# Nanobody substitutions at the interface with an Aquificales protein

The target is the copper amine oxidase-like N-terminal domain-containing protein from Aquificales.

Target sequence: MPIKEFGKILNWKLLLLSLFSATALQFYVAVKQKVPFQIEVPIEGIPKGYTVFPEKAIIFGKLSEKLYRQEVLNCFKATVKWEKGKRYLHVEVKVSIPSPFVEIEGVHPQAVQVRPTPF

Starting nanobody, numbered sequentially along the chain: QVQLVESGGGPVEAGGSLRLSCAASGRTFSITSMAWFRQAPGKEREFLSVLLLEPDYTSIADSVKGRFTMSRDPAKITVYLQMNGLKPEDTAVYYCAAYTNRSVPFYSLAQADDDWGQGTQVTVSS

All structures and binding changes described here are computational predictions, not measurements.

## Contacts along the target's strands

The mutant Ser33His + Ser59Thr + Tyr107Ala is predicted to destabilize the complex severely. In the starting design, Ser33 hydrogen-bonds to target Gln38 and Ser59 rests against target Pro36. Tyr107 lies along target Pro36, Phe37 and Gln38, adding backbone and side-chain hydrogen bonds. The mutant has no reliable docked structure, so the loss cannot be traced to one substitution.

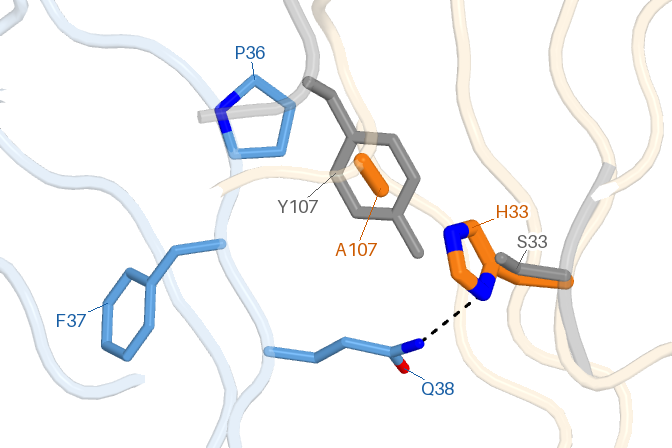
Tyr107Ala and Ser33His near target Pro36, Phe37 and Gln38, with old side chains in gray, new ones in orange and target residues in blue. Throughout, dashed lines are the polar contacts of just the one model drawn; a bond that most other predictions lack is treated as absent in the text.

With Tyr57Arg + Arg102His + Val104Ser, computed binding drops steeply. Tyr57 normally contacts target Phe60 and Glu105, Arg102 forms a salt bridge with target Glu40, and Val104 pairs its backbone with target Gln38. Again, the nanobody cannot be placed with confidence, and the starting design remains the parent sequence.

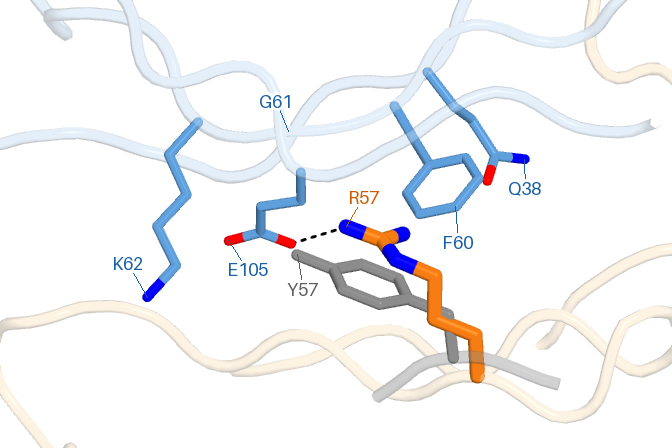
Tyr57Arg near target Phe60, Lys62 and Glu105.

Leu52Phe, in CDR2, is predicted to be beneficial. Both side chains contact target Gln38 and Phe60, but the larger, flat ring probably covers this surface better. The gain comes despite loss of the salt bridge between Arg102 and target Glu40. This mutant becomes the parent sequence.

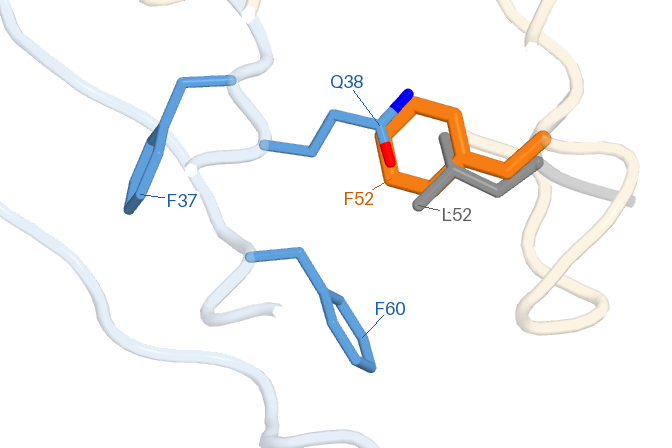
Leu52Phe beside target Phe37, Gln38 and Phe60.

Phe52Leu + Arg102Asn + Val104Pro is predicted to diminish binding greatly, and no credible binding mode emerges. It removes the ring beside target Phe60 and shortens the side chain facing target Glu40. Proline also lacks an amide hydrogen, which could disrupt the backbone pairing of position 104 with target Gln38, although the three effects cannot be separated.

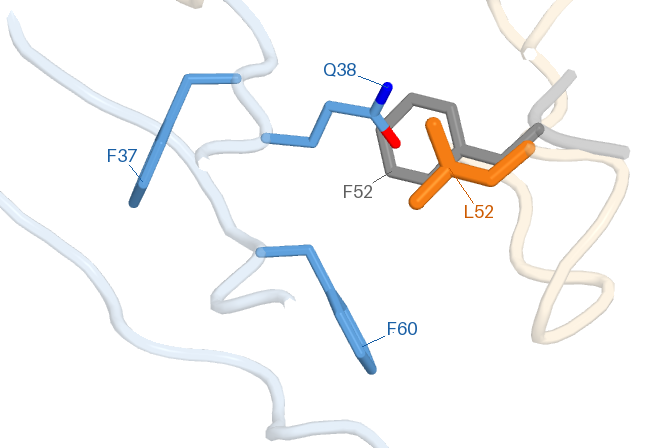
Phe52Leu beside target Phe37, Gln38 and Phe60.

## CDR3 between strand and helix

Predicted binding is sharply reduced by Arg102Pro alone. Arginine lies against target Glu40, whereas proline only grazes target residues 38 to 40. Further along the loop, Phe106 loses target Leu67 and Val72, and Tyr107 loses target Phe37. Since the parent sequence already lacks the salt bridge, lost packing and a distorted CDR3 backbone are likelier causes than lost charge pairing.

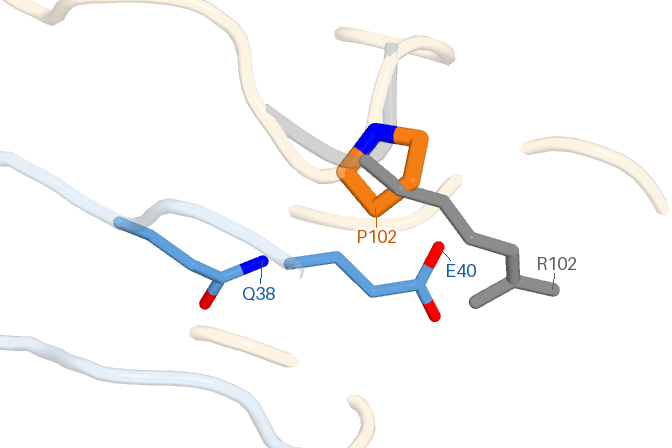
Arg102Pro near target Gln38 and Glu40.

Pro105Phe is predicted to destabilize the complex. Proline touches target Leu73, while phenylalanine reaches across target Phe37, Ile39, Val72, Leu73 and Phe76. Ser103 gains contact with target Ile39, but Tyr107 leaves target Phe37. The wider hydrophobic contact brings no advantage, perhaps because the ring is too bulky to fit without displacing the loop.

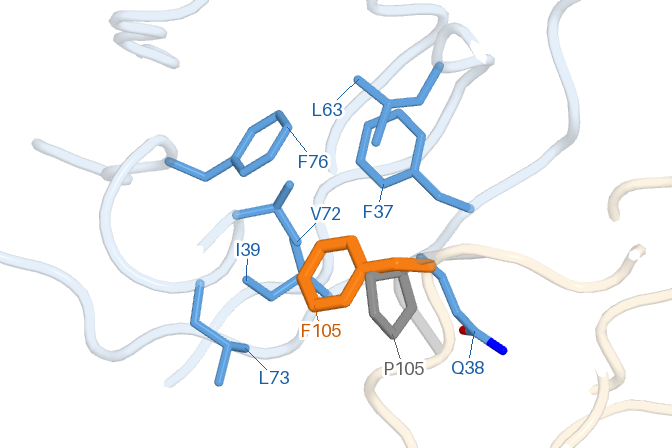
Pro105Phe among target Phe37, Ile39, Val72, Leu73 and Phe76.

Computed binding goes down strongly for Val50Ala + Arg102Lys + Phe106Leu. Alanine no longer keeps hold of target Pro36, and Leu106 meets target Val35 in place of the Leu63, Leu67, Tyr68 and Val72 patch covered by phenylalanine. CDR2 also loses contacts with target Phe60 and His108. New salt bridges, from Lys102 to target Glu40 and from framework Asp62 to target Lys62, apparently cannot offset the lost packing.

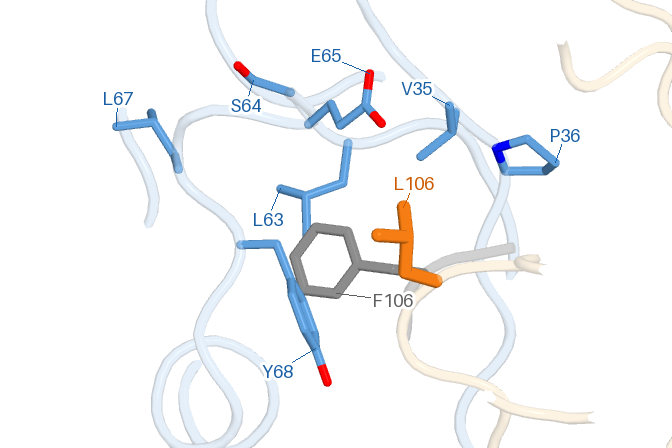
Phe106Leu near target Val35, Leu63, Leu67 and Tyr68.

## CDR2 and the surface around target Phe60

Pro55Val is predicted to boost binding. Valine keeps proline's contacts with target Phe60 and His108 and also reaches target Ile58. Glu54 moves from target His108 to Ile58, and Phe52 gains target Pro36 and Phe37, although Tyr57 loses its hydrogen bond to target Glu105. Releasing the proline constraint may let CDR2 settle more closely onto this largely nonpolar surface. Val55 joins Phe52 in the parent sequence.

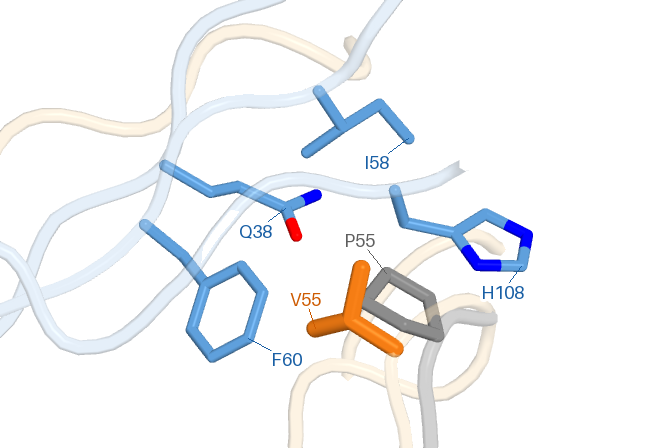
Pro55Val beside target Ile58, Phe60 and His108.

Phe52His is predicted to be deleterious. Histidine touches and hydrogen-bonds to target Gln38 but gives up target Pro36 and Phe37, while Glu54 and Val55 both leave target Ile58. Hydrogen bonds gained by Tyr57 and Tyr107 do not make up the difference, suggesting that hydrophobic coverage matters more at position 52 than a polar partner.

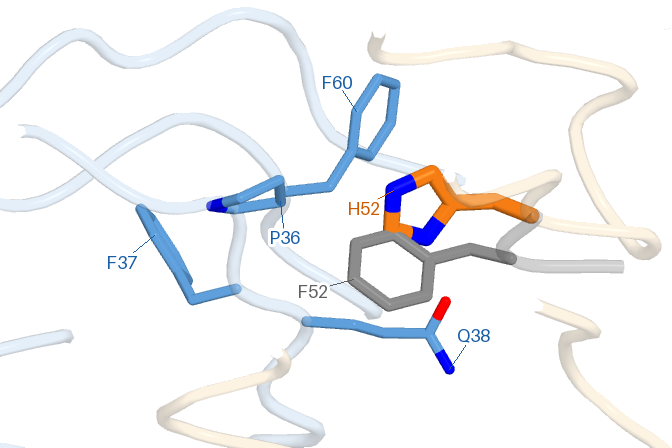
Phe52His beside target Pro36, Phe37, Gln38 and Phe60.

## The CDR3 tip and neighboring loops

For Thr32Ser + Pro105Ile + Asp114Ala, predicted binding is improved. Ser32 in CDR1 hydrogen-bonds to target Gln38, which threonine only brushes. Ile105 contacts target Phe37 and Val72 in place of Leu73, and position 114 has no lasting target contact before or after. Phe106 now lies against target Pro36 and pairs with its backbone, as Tyr107 does in the starting design. No substitution can be credited individually, and all three enter the parent sequence.

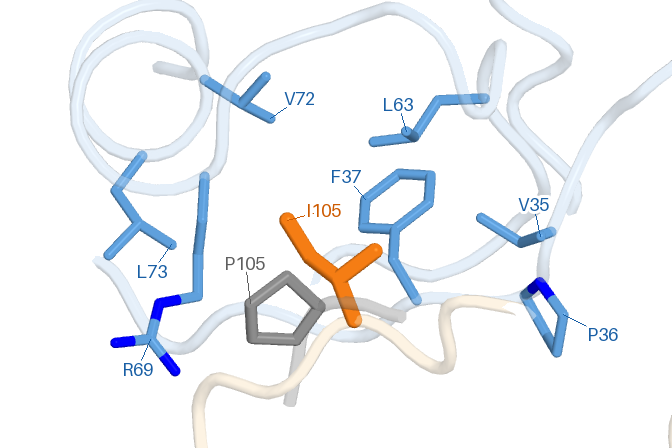
Pro105Ile near target Phe37, Val72 and Leu73.

Ile105Asp lowers computed binding. Aspartate abandons target Phe37 and Val72 to touch and hydrogen-bond to target Tyr68. Phe106 loses its backbone bond to target Pro36, and Tyr107 loses target Glu65 and Arg69. A carboxylate is costly to bury among nonpolar residues, which may explain why the loop rearranges.

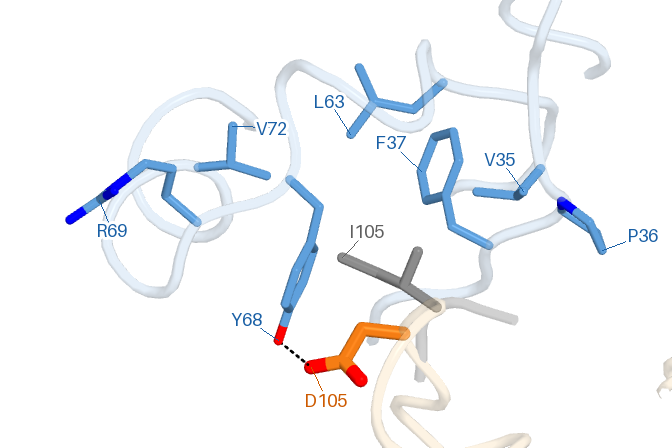
Ile105Asp near target Phe37, Tyr68 and Val72.

The reversion Val55Pro is predicted to be strongly deleterious. Proline still touches target Phe60 and His108, but Phe52 loses target Pro36, Glu54 loses target Ile58, and Arg102 loses a backbone hydrogen bond to target Gln38. As with the forward substitution, position 55 seems to act largely through the placement of other residues.

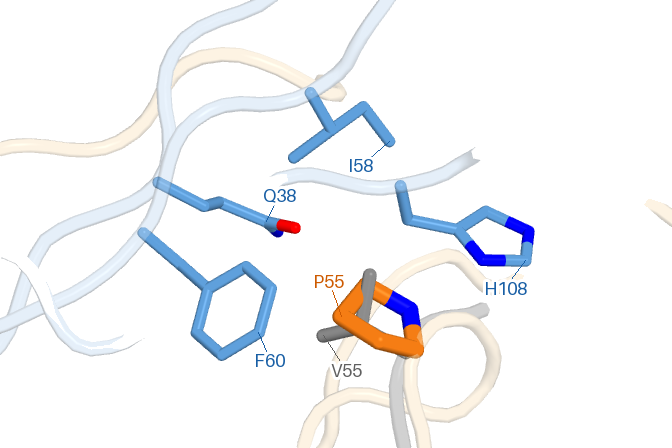
Val55Pro beside target Ile58, Phe60 and His108.

## The flanks of CDR3 and the CDR2 core

Leu109Phe leaves predicted binding essentially unchanged. Leucine only skims target Glu65, and phenylalanine finds no consistent partner, so the added ring appears to lie outside the interface. The parent sequence keeps Leu109.

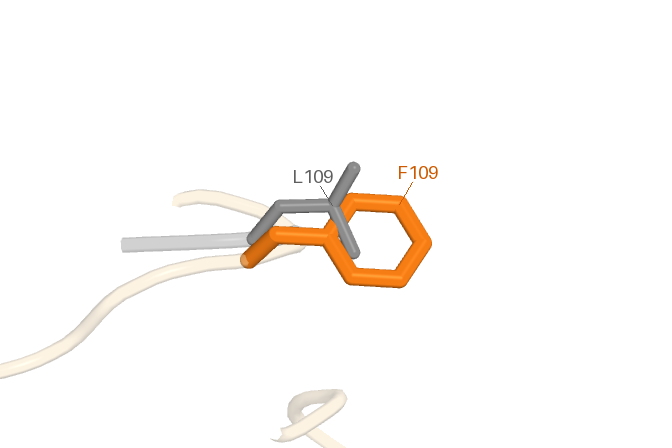
Leu109Phe, with no target residue near enough to be drawn.

A large fall in computed binding accompanies Phe52Ser + Ser103Ile + Val104Met. Serine scarcely reaches target Gln38, vacating the Pro36, Phe37 and Phe60 surface that phenylalanine covers. Ile103 still bonds to the backbone of target Glu40, while Met104 contacts target Ile39, Val72 and Leu73. The nanobody shifts, and backbone pairing with target Gln38 passes from position 104 to Ile105. Either the missing ring or the displaced CDR3 could be responsible.

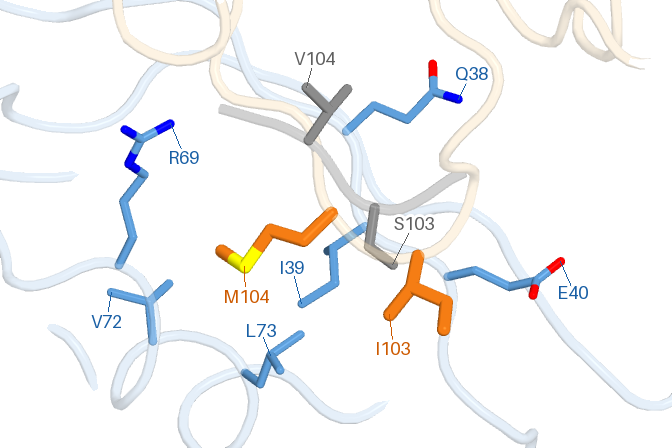
Val104Met and Ser103Ile near target Gln38, Ile39, Glu40, Val72 and Leu73.

Phe52Tyr + Tyr107Trp + Leu109Ile is predicted to destabilize the complex markedly. Tyr52 hydrogen-bonds to the backbone of target Phe37 and keeps Gln38, but no longer lies against Pro36 or Phe60. Trp107 exchanges target Glu65 and Arg69 for Val35 and Tyr68, and Ile109 stays clear of the target. Ile105 also loses target Val72. The behavior of Tyr52 echoes that of histidine, though its effect is not isolated here.

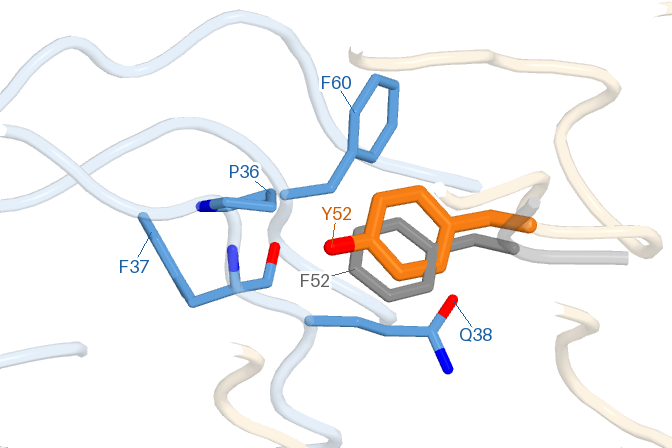
Phe52Tyr beside target Pro36, Phe37, Gln38 and Phe60.

Ile105Pro + Tyr107Glu + Ser108Asn is predicted to diminish binding. Pro105 meets target Tyr68 instead of Phe37 and Val72. Glu107 loses target Arg69 and sits against Tyr68 and the like-charged Glu65. Asn108 gives up serine's hydrogen bonding to target Glu65 and only grazes Tyr68. Lost packing, charge repulsion and lost hydrogen bonds may all contribute.

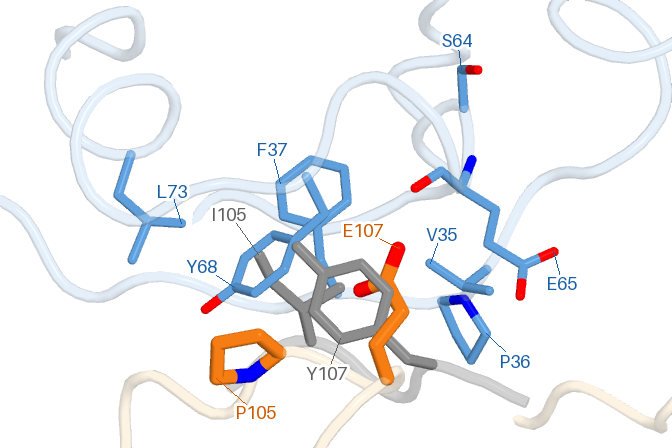
Tyr107Glu and Ile105Pro near target Phe37, Glu65 and Tyr68.

Tyr107Ser is predicted to be neutral. Tyrosine rests against target Glu65 and Arg69, whereas serine makes only glancing contact with target Val35 and Glu65, and Ile105 trades target Val72 for Tyr68. The ring at position 107 thus seems dispensable in this background, where Phe106 occupies target Pro36. The parent sequence is retained.

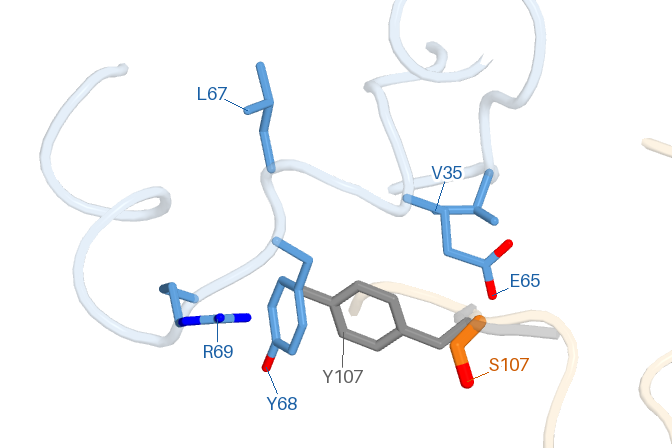
Tyr107Ser near target Val35, Glu65 and Arg69.

## The interface as a whole

The best design carries Thr32Ser + Leu52Phe + Pro55Val + Pro105Ile + Asp114Ala. Its predicted binding is greatly improved over the starting design, and its interface is modelled with confidence.

Final nanobody: QVQLVESGGGPVEAGGSLRLSCAASGRTFSISSMAWFRQAPGKEREFLSVLFLEVDYTSIADSVKGRFTMSRDPAKITVYLQMNGLKPEDTAVYYCAAYTNRSVIFYSLAQADADWGQGTQVTVSS

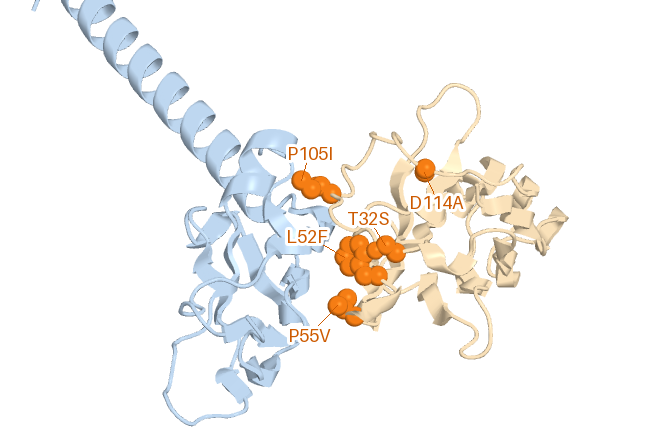
The final complex, with the target in pale blue, the nanobody in pale orange and side chains that differ from the start as orange spheres.

The predictions favor a binder that follows the target strand from Pro36 to Glu40 and covers the nonpolar surfaces on either side. Nanobody residues 102 to 104 and Phe106 hydrogen-bond to this strand, largely through backbone groups. Ser32 reaches target Gln38, while Phe47, Val50 and Ser59 surround target Pro36. Long, basic Arg102 suits target Glu40, although binding can be predicted to improve without its salt bridge.

On the target's Phe60 side, the clearest preferences are a nonpolar aromatic ring at position 52 and valine rather than proline at 55. On the helical side, a medium-sized aliphatic residue at 105 appears to suit target Phe37 and Val72, and Ser108 supplies hydrogen bonds to target Glu65. Position 107 tolerates serine in the final background, and a ring at 109 adds nothing.

The predictions argue against proline at 55 or 102, a polar side chain at 52, and a bulky ring or negative charge at 105. Added hydrogen bonds and salt bridges generally fail to raise computed binding when they come at the expense of nonpolar packing.